Student: The target is an actinomycete protein with a MarR-type helix-turn-helix domain. Where does this 90-residue minibinder sit on it?

Target: MEVTALSTDEESAWRSYLRSHALLTRTLDAELRAEHGMTLLTYDALVQLSEAPGQAMYMRNLAAALLYSASGLTRIVDGLEKAGYAERRIDPANRRATLVTLTPEGMQALRAAWPTHVRGVRGHFARYLGDGEAPVLHRVLAAVAEDLETTPA

Starting binder: NDEEKERKRLIKRLKYRLKYQLWIFEMFGGKASDEEVEELAEELEEIIEFYKRFEEADDEEIEELGEELEERMNELEQGEVFRRLRRFLR

Modelled complex:
């Protein structure tokens, strides 16, 4: 089995993706912190909870959705509870499982932060997409994510 | 007292969930067709009417009405149109 190098175009795309993703994440996080005292990870957790049935998720499902370890998630949920954005509850149907439920304050915080977030995505990412480029980028990146989400580690 | 606190918490939770649904519709409804917008608006009007009855329910009925209201809210949020619209939060 021979290993071959990426093509020049493939290598450029790969390195640009890595650097831009890291810088975008850092920049969006800094903007949310500055305007709302909120991390990008907290924003993402609020979105995940808002999209879940009943606006509640088991701890392990929230961790999976955020691509985080279970131990890392405990710290995140502690922060959400301290801010008043979420509550832990024992599931009456499954007493060994903890549900994380979005609070009214969490919904309000998500709504308040969304303009900052979308402005950041538009200003730092979307404005660089030329005619026809958004569908192409979507197709490629969605294919990668979809394959990795269904492939066992 | 505990019953009064539970009633207030339930009402507040469902009130803000309704506000969330209305906000998604207001902000992102333009991304749907006119027919999809009209259908979603009708669903939201029904939820608003149900919320008004739920909010006025007595202590004996409020938990049952709250469960029925939540079921209707879940159905709206699981619908294809609403799910498509809220993707713009990311």
């Amino acid at each position: 089995m021979e290993v071959t190098a990426l093509s020049t175009d493939e290598e450029s795309a790969w390195r640009s993706y890595l650097r831009s993703h890291a810088l975008l994440t850092r920049t969006l996080d800094a903007e949310l912190r500055a305007e709302h005292g909120m991390t990008l990870l907290t924003y993402d957790a609020l979105v995940q909870l808002s999209e879940a049935p009943g606006q509640a998720m088991y701890m392990r499902n929230l961790a999976a959705a955020l691509l985080y370890s279970a131990s890392g998630l405990t710290r995140i949920v502690d922060g959400l509870e301290k801010a008043g954005y979420a509550e832990r509850r024992i599931d009456p149907a499954n007493r060994r499982a903890t549900l994380v439920t979005l609070t009214p304050e969490g919904m309000q915080a998500l709504r308040a932060a969304w303009p900052t977030h979308v402005r950041g995505v538009r200003g730092h990412f979307a404005r660089y997409l030329g005619d026809g480029e958004a569908p192409v980028l979507h197709r490629v990146l969605a294919a990668v994510a979809e394959d990795l989400e269904t492939t066992p580690a | 007292n505990d019953e009064e606190k539970e009633r207030k918490r339930l009402i507040k939770r469902l009130k803000y969930r309704l506000k969330y649904q209305l906000w998604i519709f207001e902000m992102f409804g333009g991304k749907a067709s006119d027919e999809e917008v009209e259908e979603l608006a009708e669903e939201l009007e029904e939820i608003i009417e149900f919320y008004k009855r739920f909010e006025e329910a007595d202590d004996e009925e409020i938990e049952e009405l709250g469960e029925e209201l939540e079921e209707r809210m879940n159905e709206l949020e699981q619908g294809e149109v609403f799910r498509r619209l809220r993707r713009f939060l990311r």

Tutor: On a mostly helical surface that includes the target's Val47, Glu51, Pro104, Met107 and Trp114, which the binder meets with helix 1, helix 4 and its tail. All structures and binding changes here are computed predictions, not laboratory measurements.

Student: Binder Arg86, in helix 4, rests against target Glu51 and hydrogen-bonds to its backbone. Should I worry about R86M?

Tutor: No, predicted binding is about the same. Methionine still lies against Glu51, so the hydrogen bond seems dispensable. The starting design remains the running best.

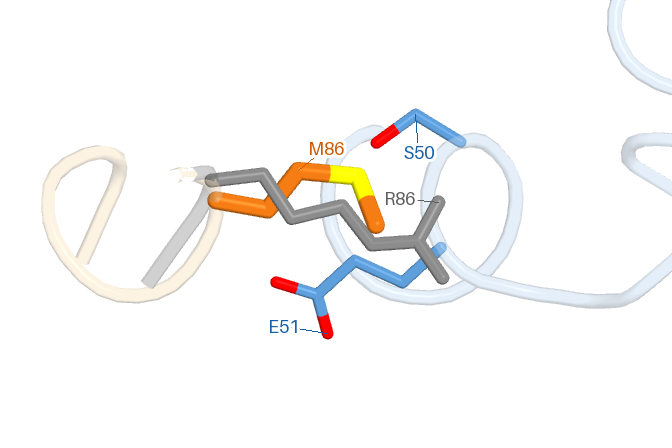
R86M beside target Ser50 and Glu51, with the old side chain gray, the new one orange and target residues blue. Throughout, dashed lines are the polar contacts of just the one model drawn; some don't hold up in repeat predictions, and the text doesn't count them.

Student: In helix 1, Arg9 forms a salt bridge with target Glu87 near target Arg89, and Trp23 lies against target Arg111 and Trp114. Does R9D with W23Y damage the interface?

Tutor: Yes, predicted binding suffers badly, and the mutant has no reliable placement. Aspartate may repel Glu87 and tyrosine may cover less surface, but their effects can't be separated.

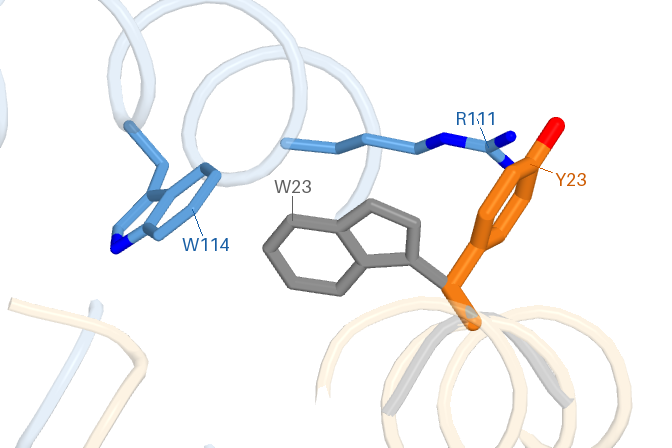
W23Y overlaid on the earlier pose, with target Arg111 and Trp114.

Student: Arg17 in helix 1 touches target Gln55. The binder's terminal Arg90 meets target Val47, pairs with Glu51 and bonds through its backbone to His117. What does R17Y with R90H do?

Tutor: Decline, and the predicted drop is large. No dependable bound arrangement emerges. Mostly neutral histidine would probably forfeit the salt bridge, though Tyr17 may also contribute.

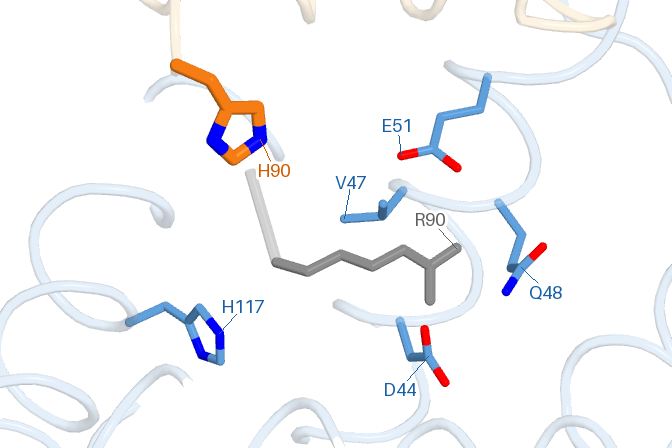
R90H overlaid on the earlier pose, with target Asp44, Val47, Gln48, Glu51 and His117.

Student: Tyr16 in helix 1 covers target Pro104, Met107 and Gln108. Might Y16A wreck binding?

Tutor: No, it is predicted to enhance it, and this mutant becomes the running best. Alanine keeps Pro104 and Met107 while giving up Gln108. Perhaps a small side chain lets the helix settle more comfortably.

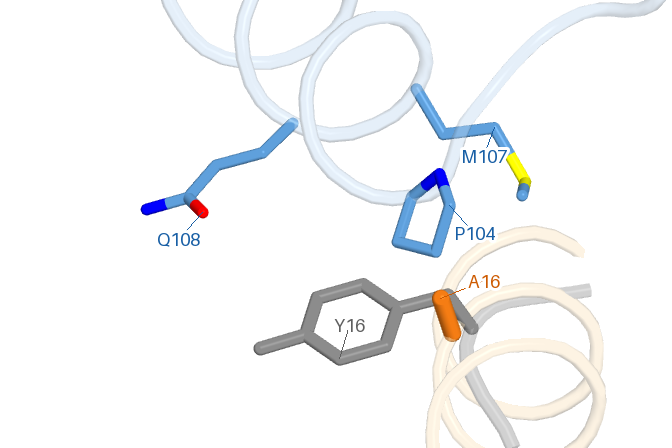
Y16A with target Pro104, Met107 and Gln108.

Student: Arg72 in helix 3 has no lasting target contact, while Phe88 in helix 4 hydrogen-bonds through its backbone to target Trp114. Can you tell me whether R72K with F88G harms the interface?

Tutor: It likely benefits binding, the prediction says, so both join Y16A in the running best. Lys72 stays off the target, and Gly88 keeps the bond, which needs no side chain. Glycine might help the tail adjust, but neither mutation is isolated.

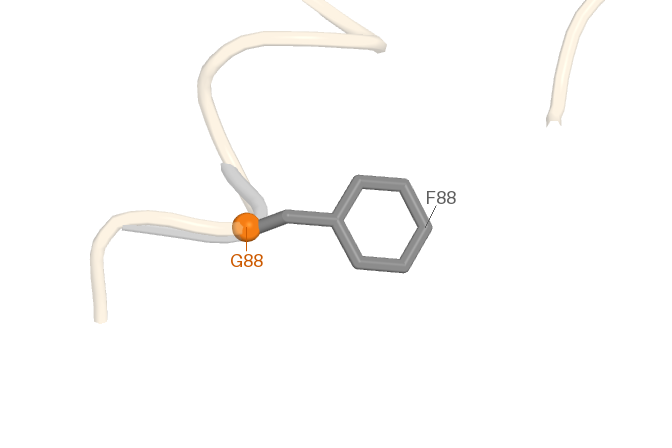
F88G, with no target residue close enough to draw.

Student: Val37 in helix 2 makes no consistent contact with the target. A verdict on V37A?

Tutor: Neutral, as modelled. Alanine makes none either, which probably explains it. The running best stands.

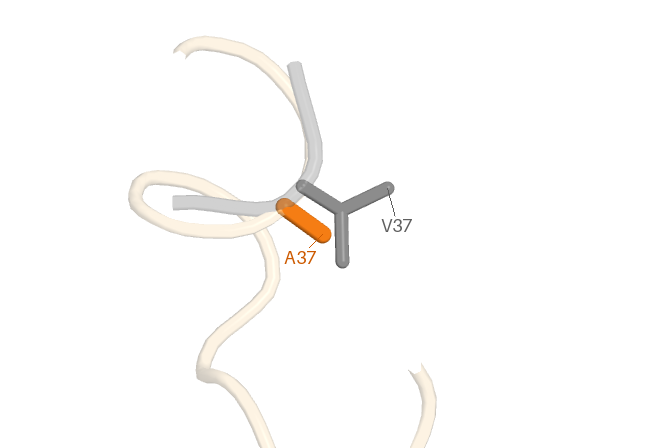
V37A, with no target residue near enough to show.

Student: In helix 1, Arg13 grazes target Pro104 and Met107, and Lys19 just reaches target Arg111. Should R13I with K19I worry me?

Tutor: Yes, binding is predicted to worsen. Ile13 sits against Pro104, and Ile19 still only brushes Arg111. These contacts don't explain the loss.

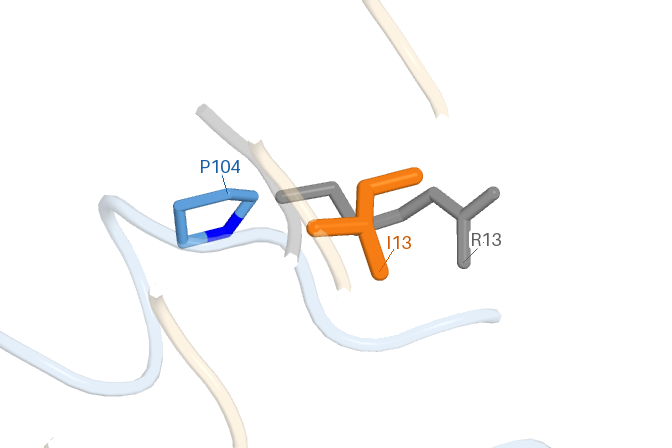
R13I beside target Pro104.

Student: Leu89 in helix 4 nestles against target Val47 and Trp114, and its backbone bonds to target Tyr43. Does L89D damage the interface?

Tutor: Yes, binding is expected to suffer severely. The mutant cannot be placed with confidence. The likely reason is that aspartate brings a charge to a hydrophobic patch, where shedding its water is costly.

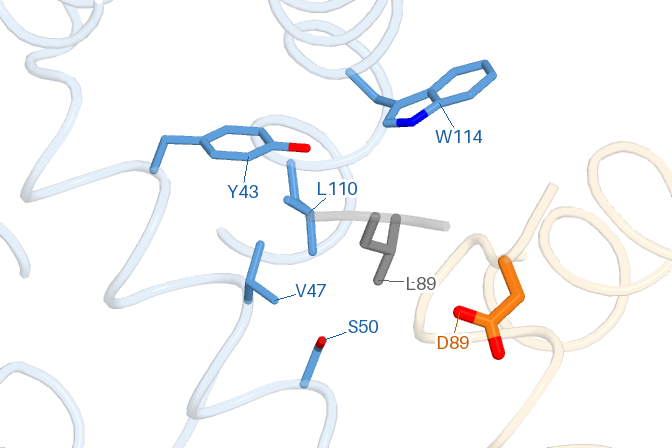
L89D overlaid on the earlier pose, with target Tyr43, Val47, Ser50, Leu110 and Trp114.

Student: Binder Arg13 skims target Pro104 and Met107, and binder Arg86 now bonds to the backbones of target Ser50 and Glu51. How would you sum up R13I with R86H?

Tutor: A steep predicted decline, with no trustworthy pose. Histidine may lack the flexible reach that arginine and methionine share, but R13I also appears in another weaker mutant, so the blame is uncertain.

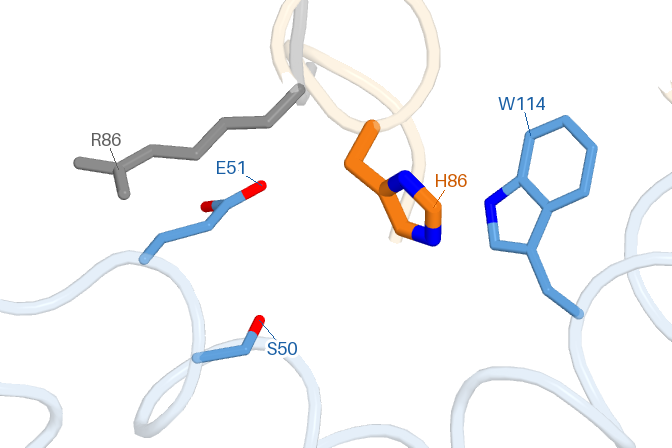
R86H with target Ser50, Glu51 and Trp114.

Student: In helix 1, Lys19 brushes target Arg111 and Phe28 leans on target Trp114. Could K19Q with F28V spoil binding?

Tutor: Yes, predicted binding is far worse. Gln19 still brushes Arg111, but Val28 hardly reaches Trp114. Binder Arg13 gains contacts with target Gly54, Gln55 and Thr101, while binder Arg86 loses its Ser50 bond. Losing the aromatic ring may let the binder shift, though K19Q could contribute.

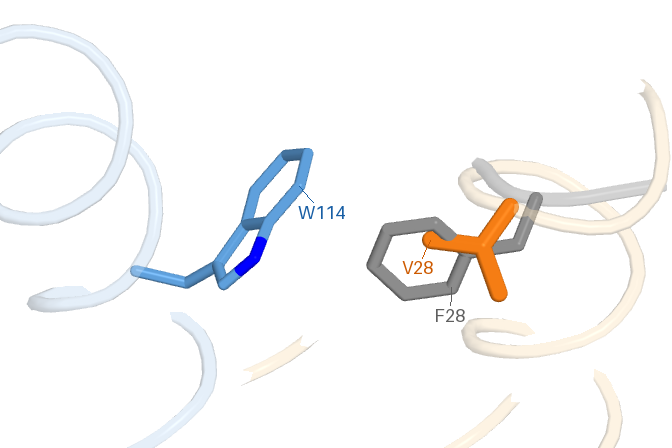
F28V beside target Trp114.

Student: Lys12 in helix 1 touches target Pro104 and forms a salt bridge with Glu105. Glu77 in helix 3 grazes target Gln55. Does K12E with E77I hurt the interface?

Tutor: Yes, modelled binding suffers greatly. Glu12 loses the bridge and scarcely meets Pro104, while Ile77 skims target Glu51, Ala52 and Pro53. Binder Arg17 and Tyr20 gain packing, and Arg86 loses its Ser50 bond. Repulsion between Glu12 and Glu105 is a plausible cause, though not an isolated one.

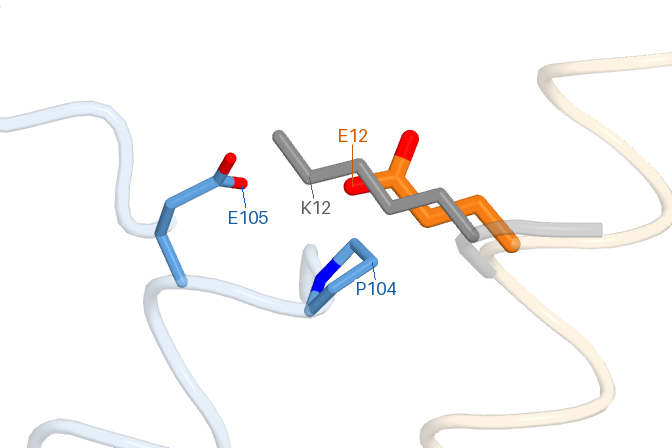
K12E with target Pro104 and Glu105.

Student: In helix 3, Glu77 and Gln78 lightly touch target Gln55 and Pro53, respectively. Your verdict on E77M with Q78E?

Tutor: Decline, by the prediction. Met77 rests on target Glu51, and Glu78 grazes Glu51 and Pro53. Binder Arg17 and Asn74 gain contacts, but Arg86 loses both bonds to the target's backbone. A negative charge near Glu51 may unsettle this edge.

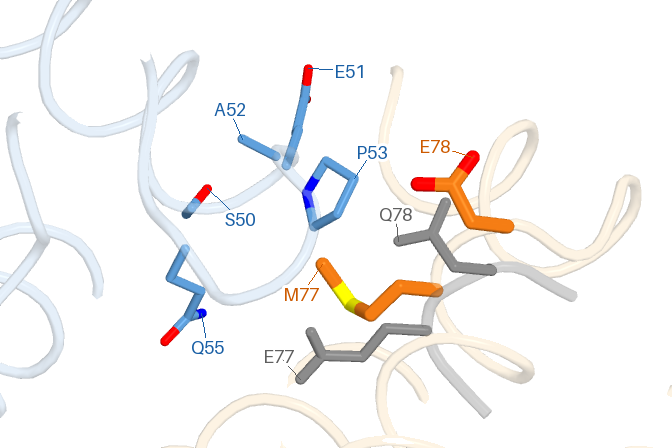
E77M and Q78E with target Ser50, Glu51, Ala52, Pro53 and Gln55.

Student: Binder Ala16 meets target Pro104 and Met107, and binder Trp23 meets target Arg111 and Trp114. Should I be concerned about A16Y with W23F?

Tutor: Yes, binding is predicted to weaken. Tyr16 regains target Gln108 and Phe23 keeps both partners, but binder Arg90 loses its salt bridge. Undoing the helpful Y16A probably contributes, leaving the effect of W23F unclear.

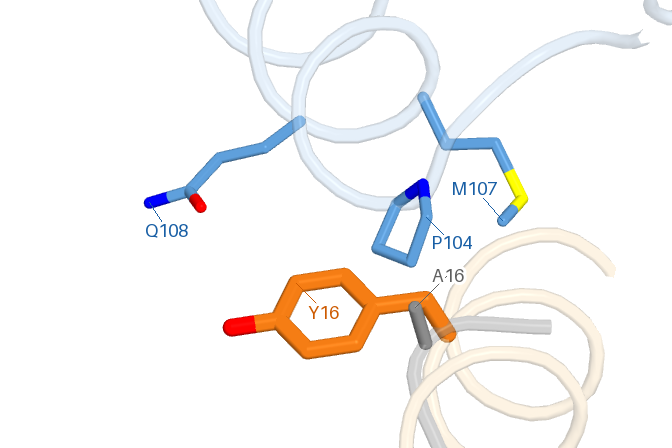
A16Y with target Pro104, Met107 and Gln108.

Student: In helix 1, Arg13 still grazes target Pro104 and Met107, while Tyr20 hydrogen-bonds to target Ser50 and lies against it and Met107. Does R13W with Y20F damage the interface?

Tutor: No, predicted binding benefits, and both mutations enter the running best. Trp13 spreads across target Glu87, Thr101, Leu102, Thr103 and Pro104. Phe20 gives up the hydrogen bonds but touches target Ser50, Met107, Leu110 and Arg111. Broader packing may outweigh the lost bonds, including Arg86's to Ser50, though neither mutation can claim the credit alone.

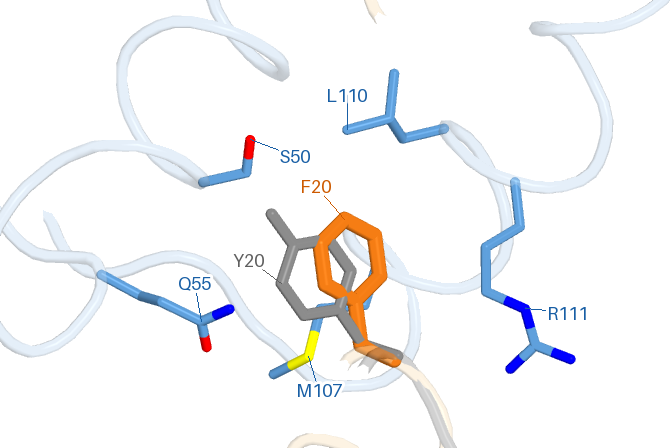
Y20F with target Ser50, Gln55, Met107, Leu110 and Arg111.

Student: Binder Lys19 brushes target Arg111, and binder Arg90 now engages target Val47, Gln48, Glu51 and His117. What is the consequence of K19R with R90K?

Tutor: None to speak of in the prediction, so the running best stays. Arg19 remains at the fringe of Arg111, and Lys90 keeps only the backbone bond to His117. The Glu51 salt bridge thus seems optional here, so its loss may not explain the earlier mutant carrying R90H.

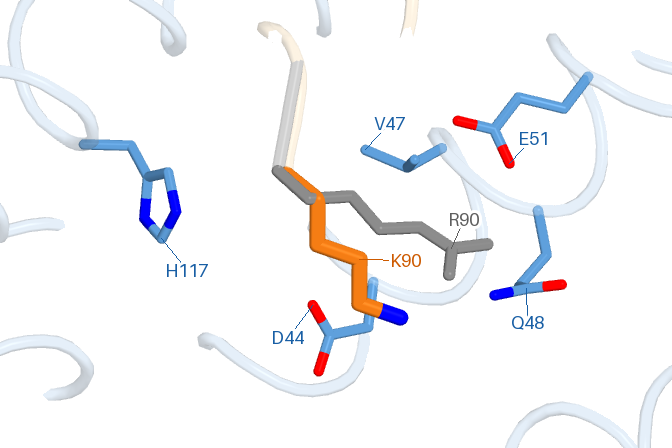
R90K with target Asp44, Val47, Gln48, Glu51 and His117.

Student: Met27 and Phe28 in helix 1 both press on target Trp114. Is M27I with F28M cause for worry?

Tutor: Yes, predicted binding falls sharply, and no convincing pose remains. Both replacements are hydrophobic, which suggests that Trp114 needs a particular shape against it as well.

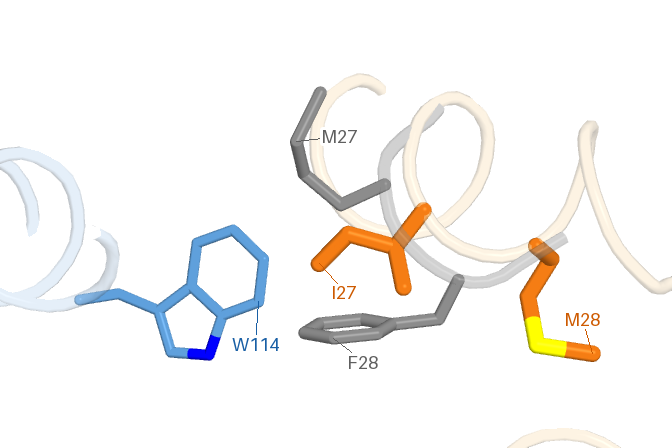
M27I and F28M overlaid on the earlier pose, with target Trp114.

Student: Binder Arg9 pairs with target Glu87, and binder Ala16 sits against target Pro104 and Met107. Would R9P with A16M harm the interface?

Tutor: Yes, computed binding suffers heavily. Pro9 has no lasting contact, while Met16 keeps alanine's partners. Binder Trp13 trades target Glu87 and Thr101 for Gln55 and Met107. Proline removes the salt bridge and may distort the helix, and methionine may crowd a spot that suits alanine.

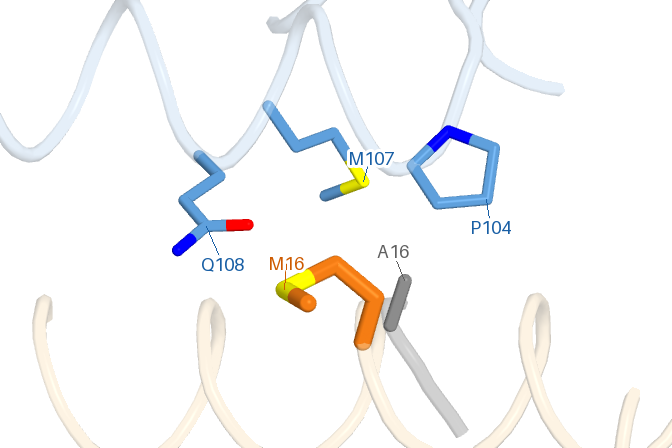
A16M with target Pro104, Met107 and Gln108.

Student: Which design comes out best overall?

Tutor: The one carrying R13W, Y16A, Y20F, R72K and F88G. Its predicted binding is far better than the starting design's, and its interface is modelled with confidence.

Final binder: NDEEKERKRLIKWLKARLKFQLWIFEMFGGKASDEEVEELAEELEEIIEFYKRFEEADDEEIEELGEELEEKMNELEQGEVFRRLRRGLR

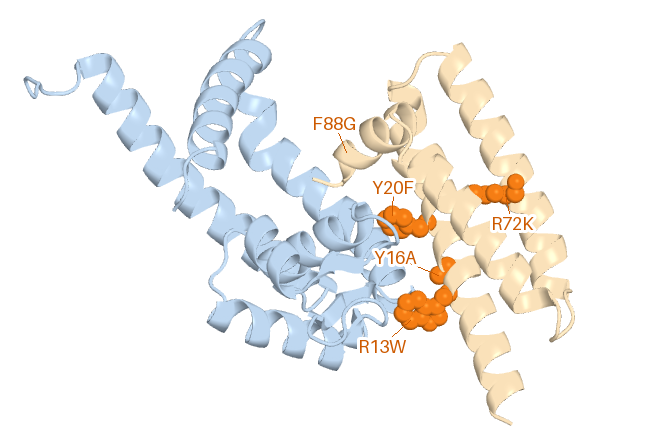
The final complex, with the target pale blue, the binder pale orange and side chains that differ from the start as orange spheres.

Student: So what does this target want from a binder?

Tutor: The predictions favor a helix 1 shaped closely to the surface. That means small Ala16 against target Pro104 and Met107, flanked by aromatic Trp13 and Phe20, which help as a pair. Binder Trp23, Met27 and Phe28 supply large hydrophobic side chains around target Trp114, and positive Arg9 and Lys12 face target Glu87 and Glu105.

At the binder's other end, they favor hydrophobic Leu89 against target Val47, with backbone hydrogen bonds from positions 88 to 90. Position 88 needs no side chain, 86 tolerates methionine, and 90 accepts lysine, at least alongside K19R.

They argue against negative charge at binder positions 9, 12 and 89, proline within helix 1, bulk at 16, and smaller or beta-branched side chains against target Trp114. Among these warnings, those for 16 and 89 are the firmest, because they rest on single mutations, while the rest are inferred from pairs.